Designing a nanobody against a PRD domain-containing protein

Burying an oily side chain usually helps two proteins associate, while burying a charge without a partner is costly. The site on this target, a PRD domain-containing protein from Entomospira, poses both problems, since its largely helical surface mixes hydrophobic residues with polar and charged ones. All structures and outcomes described here are computed predictions, not laboratory measurements.

The target sequence, possibly one domain of the protein: MDRFNVLRSGGVIDRDTYEQLIRILDKLEIHRDLPISDENGSGLMVYLGLMLMRFKRNEVSAPMASELFEEFKVHKSYYSIALEVIEEIEAMIDLHIPESERQYLVANIFTILDPDGKK

The starting binder, a 125-residue nanobody: QVQLQESGGGLVQAGGSLRLSCAASGRTSSIIAMGWFRQAPGKEREFVAAIRWIGGSTKYVDSVKGRFTISRDNSKNTVYLEMNSLKPEDTAVYYCGALVAFVPDFDHPEYYNYWGQGTQVTVSS

Numbering runs sequentially along each chain, not by an antibody scheme. The nanobody initially binds mostly through its CDR3 loop in the model, while Arg27 in CDR1 forms salt bridges with the target's Glu39 and Asp116. Each candidate is made from the best design so far, the parent sequence, and compared with it. Changed residues always belong to the binder.

1. What happens when CDR3 receives P104I, Y112R and Y114H? Pro104 rests against the target's Tyr104, Tyr112 grazes its Arg3, and Tyr114 hydrogen-bonds to its Glu39. The candidate comes out far behind in the prediction, with no reliable binding pose. Losing proline's rigidity or placing a positive charge near Arg3 could be responsible, but the changes cannot be separated.

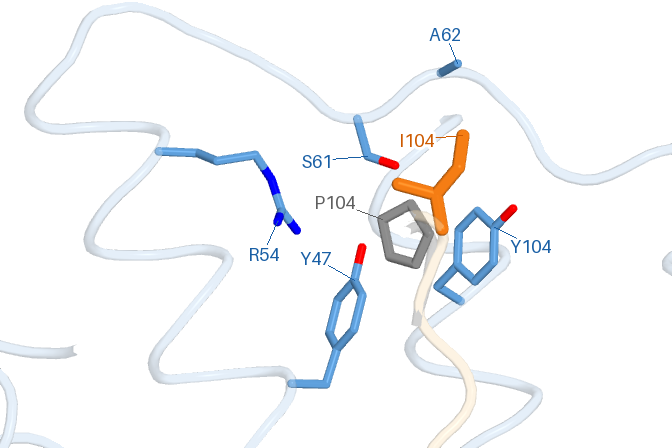
P104I near the target's Tyr47 and Tyr104, with the old side chain gray, the new one orange and target residues blue. Throughout, dashed lines are the polar contacts of just the one model drawn; a bond that most other predictions lack is treated as absent in the text.

2. What if Y112H and Y114L replace the same two tyrosines, beside the target's Arg3 and Glu39? The modelled interaction gets weaker. His112 finds no lasting contact, and Leu114, unable to hydrogen-bond to Glu39, only brushes Arg3. The binder's Glu110 and Asn113 also lose their hydrogen bonds, suggesting that this stretch of CDR3 shifts.

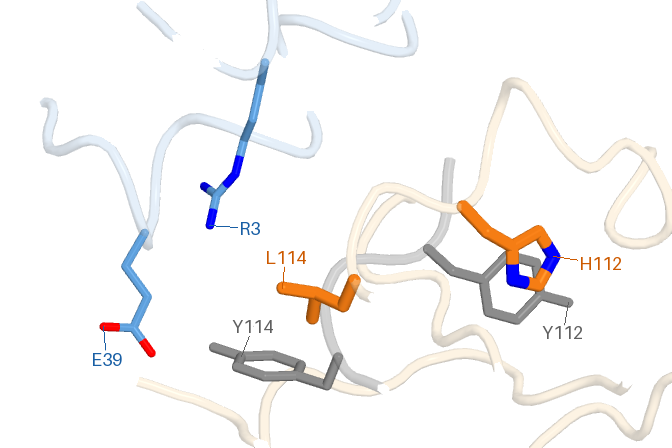
Y114L and Y112H with the target's Arg3 and Glu39.

3. How do V103T and Y111V fare? In CDR3, Val103 skims the target's Val46, Tyr47, Leu50 and Tyr104, while Tyr111 packs against Val46 and Leu50. The prediction is essentially unchanged. Val111 keeps only Val46, but Thr103 settles against Tyr47 and the binder's Asp105 gains a salt bridge to the target's Arg54. Gains may offset the loss.

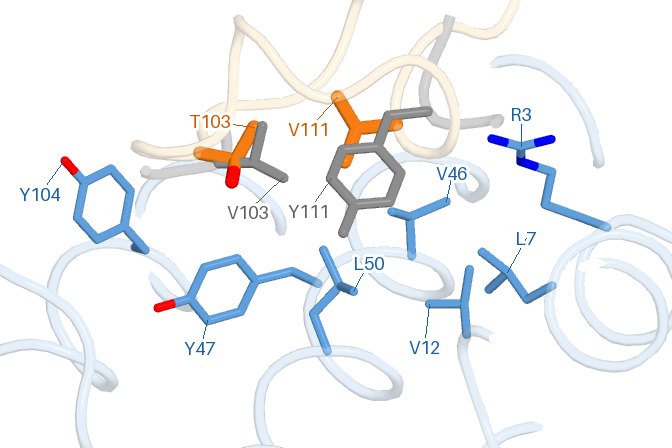
Y111V and V103T among the target's Val46, Tyr47 and Leu50.

4. What comes of adding bulk with S29L in CDR1 and I54W in CDR2? Ser29 lightly touches the target's Asp116, and Ile54 its Leu68. The calculation shows no real preference. Leu29 still only grazes Asp116, and Trp54 makes no consistent contact, so the added hydrophobic surface apparently goes unused.

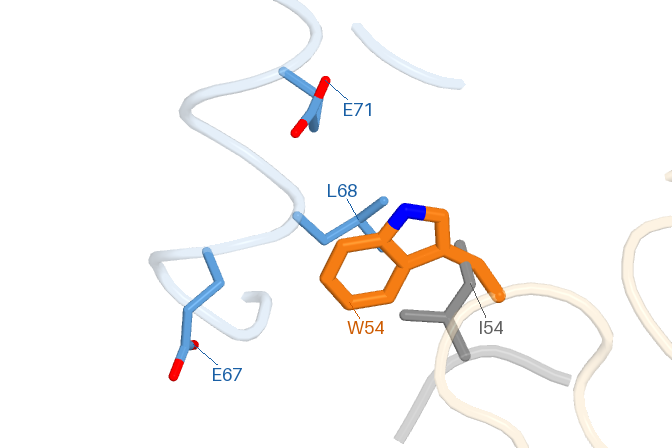
I54W beside the target's Glu67, Leu68 and Glu71.

5. What is the effect of F102Y with Y114S? Phe102 in CDR3 nestles among the target's Leu68, Phe72, Ala107, Asn108 and Thr111, with a backbone hydrogen bond to Asn108, while Tyr114 bonds to Glu39. The candidate comes out level. Tyr102 keeps the backbone bond and much of the packing, and reaches Met64, whereas Ser114 loses touch with the target. The pocket seems to accept a hydroxyl, and the Glu39 bond appears dispensable here.

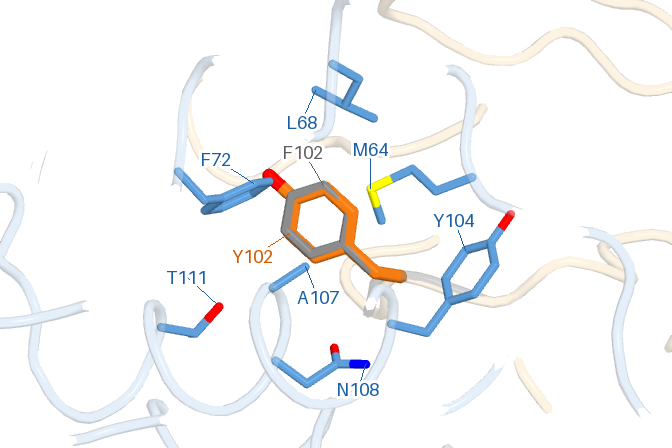
F102Y among the target's Met64, Leu68, Phe72, Ala107 and Asn108.

6. How does CDR3 respond to H108R and N113D? His108 has no regular partner, and Asn113 hydrogen-bonds to the target's Ser42. The modelled interaction stays about the same. Arg108 remains unengaged, while Asp113 keeps Ser42 and forms a salt bridge with Arg3. The binder's Phe102 slips off Thr111, which may cancel any benefit of the charge pair.

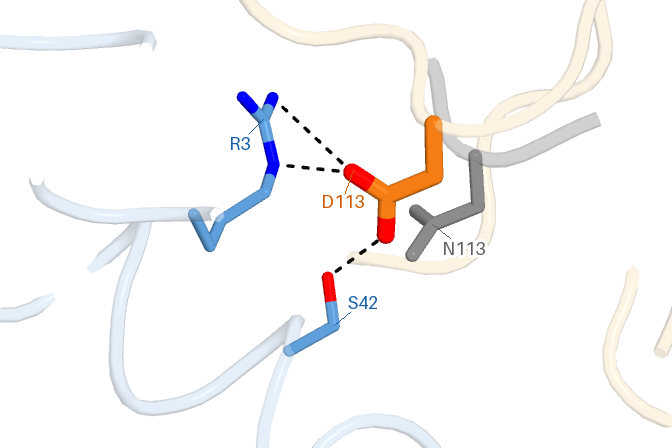
N113D with the target's Arg3 and Ser42.

7. What happens when P104I is paired with E110W? Pro104 lies on the target's Tyr104, and Glu110 packs against its Val12 and makes a backbone hydrogen bond to Arg3. The calculation strongly disfavors the candidate and finds no convincing pose. P104I is shared with the first candidate, hinting that proline shapes the loop, though tryptophan's bulk could also be at fault.

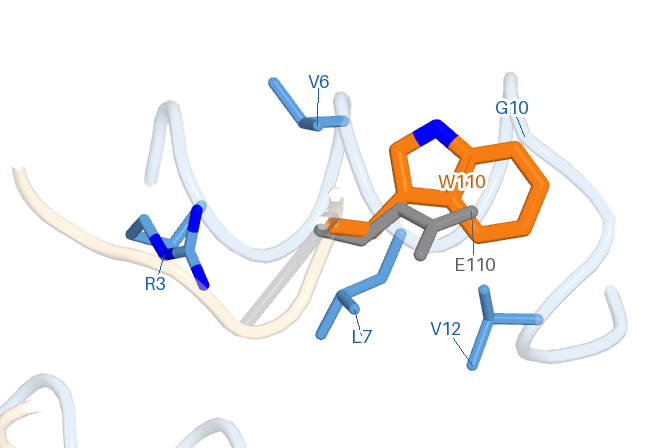
E110W near the target's Arg3, Leu7 and Val12.

8. What about F102G and Y114E? Phe102 fills the pocket around the target's Phe72 and Ala107, and Tyr114 bonds to Glu39. The candidate falls far behind in the prediction, with no dependable pose. Glycine would empty the pocket and loosen the loop, while Glu114 could repel Glu39. Either or both may explain the result.

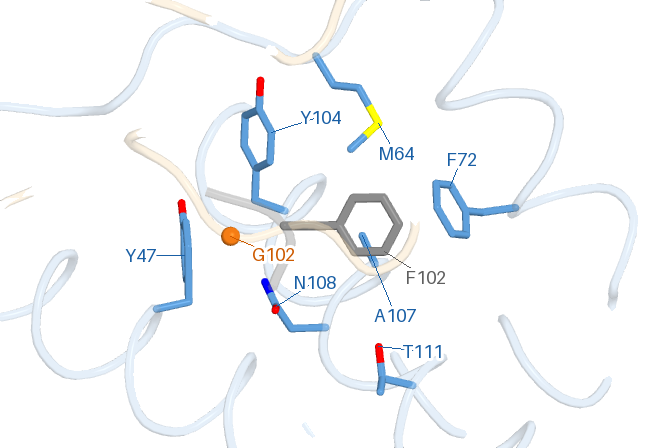
F102G with the target's Phe72, Ala107, Asn108 and Thr111.

9. What do F102Y and N113D do together? Phe102 occupies its pocket and Asn113 bonds to the target's Ser42. The modelled interaction gets stronger, and this candidate becomes the parent sequence. Tyr102 packs against Leu68, Phe72, Ala107 and Asn108 and keeps the backbone bond, while Asp113 holds Ser42 and pairs with Arg3. Both changes appeared earlier in level candidates, so they may reinforce each other, or their earlier companions may have masked a gain.

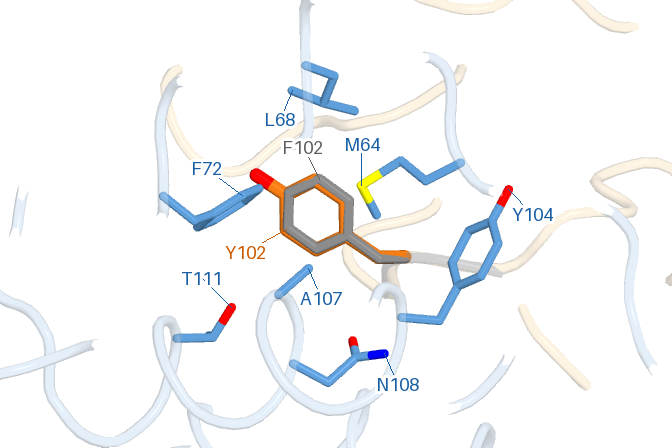
F102Y in the pocket lined by the target's Leu68, Phe72, Ala107 and Asn108.

10. How do I54L, V100N and D113E compare? Ile54 grazes the target's Leu68, Val100 in CDR3 has no stable contact, and Asp113 engages Arg3 and Ser42. The calculation favors the candidate, and all three changes carry forward. Leu54 packs against Leu68, Glu71 and Phe72, and the binder's Arg52 joins it on Leu68. Asn100 brushes Ser42 and Gly43. Glu113 merely rests on Arg3, and the binder's Glu110 and Tyr111 lose their holds on Arg3 and Val46, respectively. Better CDR2 packing plausibly outweighs these losses, though no change is isolated.

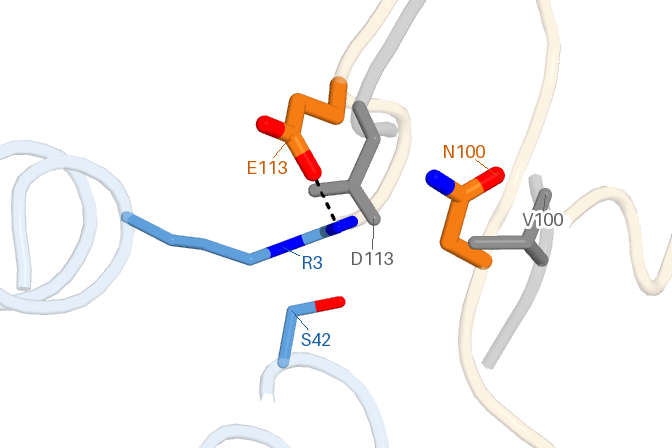
D113E and V100N with the target's Arg3 and Ser42.

11. What follows from R27K and Y102R? Arg27 lies against the target's Glu39, and Tyr102 against its Phe72, Ala107, Asn108 and Thr111. The candidate is heavily disfavored by the calculation, and no trustworthy pose emerges. Lysine preserves the charge at 27, so the likelier cause is arginine bringing a charge into a largely hydrophobic pocket.

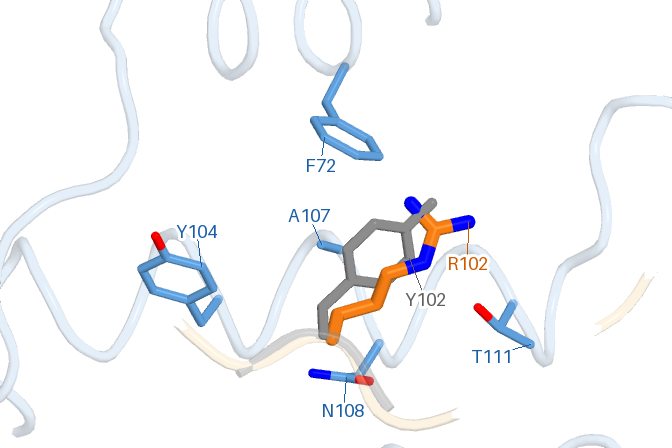
Y102R with the target's Phe72, Ala107, Asn108 and Thr111.

12. What if R27L and E113P remove the charges resting on the target's Glu39 and Arg3? The prediction hardly moves, and the parent sequence stays. Leu27 and Pro113 pack against the same partners, and the binder's Asn100 gains a hydrogen bond to Ser42. Neither charge seems essential in this setting.

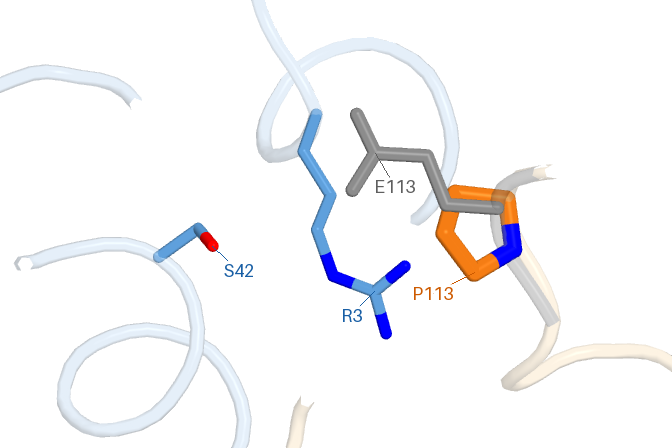
E113P beside the target's Arg3 and Ser42.

13. How do R52Y and E113D fare? Arg52 in CDR2 leans on the target's Leu68, and Glu113 on its Arg3. The candidate comes out behind in the prediction. Yet Tyr52 keeps Leu68, Tyr102 regains it, and Asp113 restores the salt bridge to Arg3. The contacts do not explain the decline.

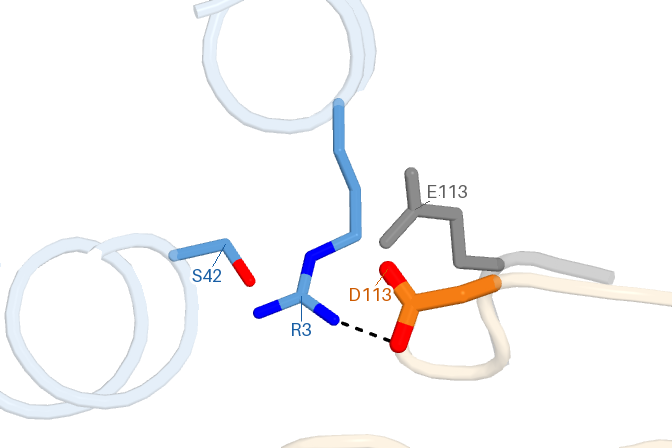
E113D with the target's Arg3 and Ser42.

14. What results from I31T, G55A and A101V? Ile31 in CDR1 and Gly55 in CDR2 have no persistent contacts, while Ala101 in CDR3 sits against the target's Gly43 and Val46. The modelled interaction weakens. Thr31 and Ala55 remain unengaged, and Val101 keeps only Gly43. The binder's Val103 gains Tyr47, but its Arg52 and Leu54 leave Leu68, and Arg27 leaves Glu39. Valine may lift the binder off the helix, or Ala55 may distort CDR2.

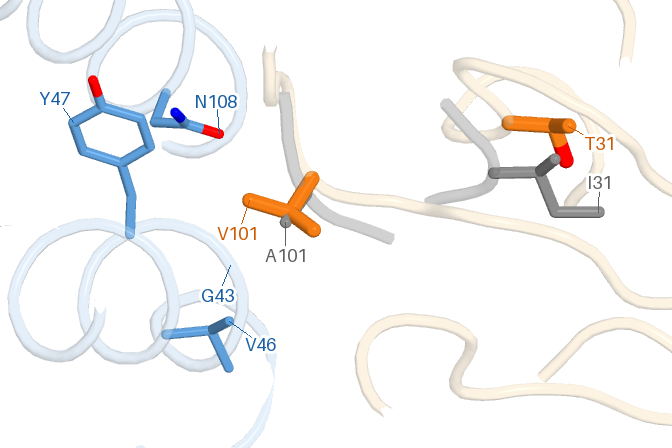
A101V and I31T near the target's Gly43, Val46, Tyr47 and Asn108.

15. What do I32V and P109E bring? Ile32 in CDR1 just reaches the target's Thr111, and Pro109 in CDR3 makes no sustained contact. The candidate comes out ahead in the prediction and becomes the parent sequence. Val32 still only grazes Thr111 and Glu109 has no partner, so the contacts offer no explanation. An effect on loop shape is possible.

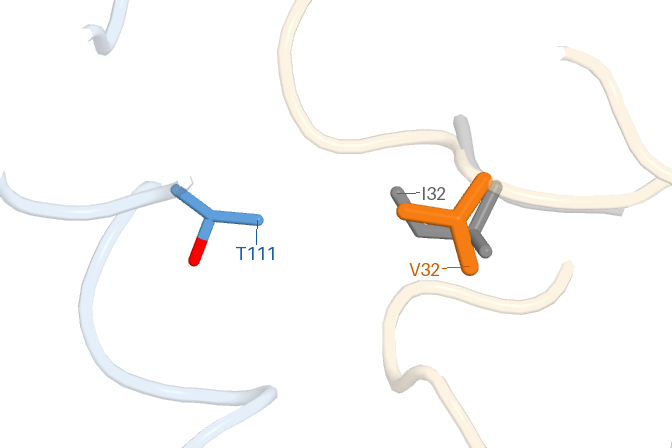
I32V next to the target's Thr111.

16. What happens with L54I and Y111T? Leu54 covers the target's Leu68, Glu71 and Phe72, and Tyr111 packs against its Leu50. The modelled interaction gets much weaker. Ile54 loses Phe72, and Thr111 scarcely reaches Leu50. Valine at 111 was tolerated earlier, so the cause may be threonine's polarity, isoleucine's different branching, or both.

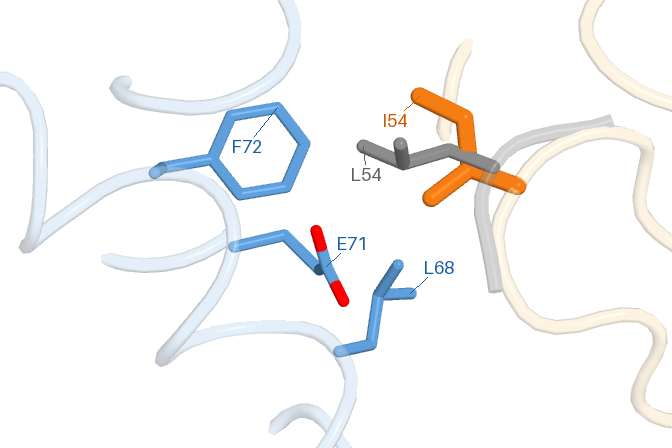
L54I with the target's Leu68, Glu71 and Phe72.

17. And what of L54N with N100Q? Leu54 covers that same patch, while Asn100 skims the target's Ser42 and Gly43. The calculation disfavors the candidate. Gln100 keeps the same faint contacts, but Asn54 loses Phe72 and only brushes Leu68 and Glu71. A polar amide probably makes a poor substitute for leucine on this surface.

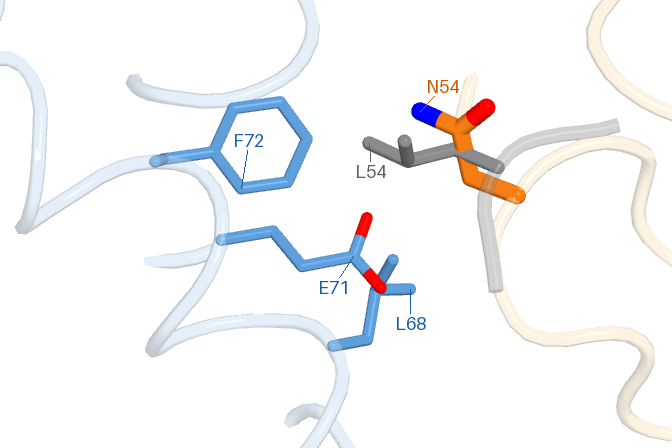
L54N beside the target's Leu68, Glu71 and Phe72.

Candidate 15 is the best overall, with a confidently modelled interface, and it comes out far ahead of the starting design in the prediction. It carries I32V, I54L, V100N, F102Y, P109E and N113E.

Its sequence: QVQLQESGGGLVQAGGSLRLSCAASGRTSSIVAMGWFRQAPGKEREFVAAIRWLGGSTKYVDSVKGRFTISRDNSKNTVYLEMNSLKPEDTAVYYCGALNAYVPDFDHEEYYEYWGQGTQVTVSS

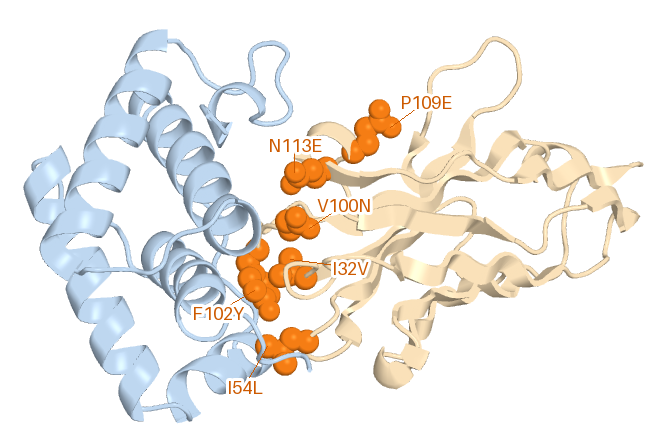
The final complex, with the target pale blue, the binder pale orange and side chains that differ from the start shown as orange spheres.

What does this target want from a binder? The predictions favor an aromatic residue at binder position 102, packed among the target's Phe72, Ala107, Asn108 and Thr111, with a backbone hydrogen bond to Asn108. They favor leucine at 54 to cover Leu68, Glu71 and Phe72, with Arg52 alongside. The best design also keeps a small alanine at 101 against Gly43 and Val46, proline at 104 against the target's Tyr104, and a hydrophobic ring at 111 against Leu50.

Polar contacts look more negotiable. The binder's Arg27 pairs with Glu39 and its Ser29 bonds to the backbone of Pro115, but positions 27 and 113 tolerate uncharged replacements, and a salt bridge to Arg3 guarantees no predicted gain. The calculation disfavors candidates with glycine or arginine at 102, isoleucine at 104, valine at 101, threonine at 111, or isoleucine or asparagine in place of Leu54. Each of these came with other changes, so the warnings are inferences.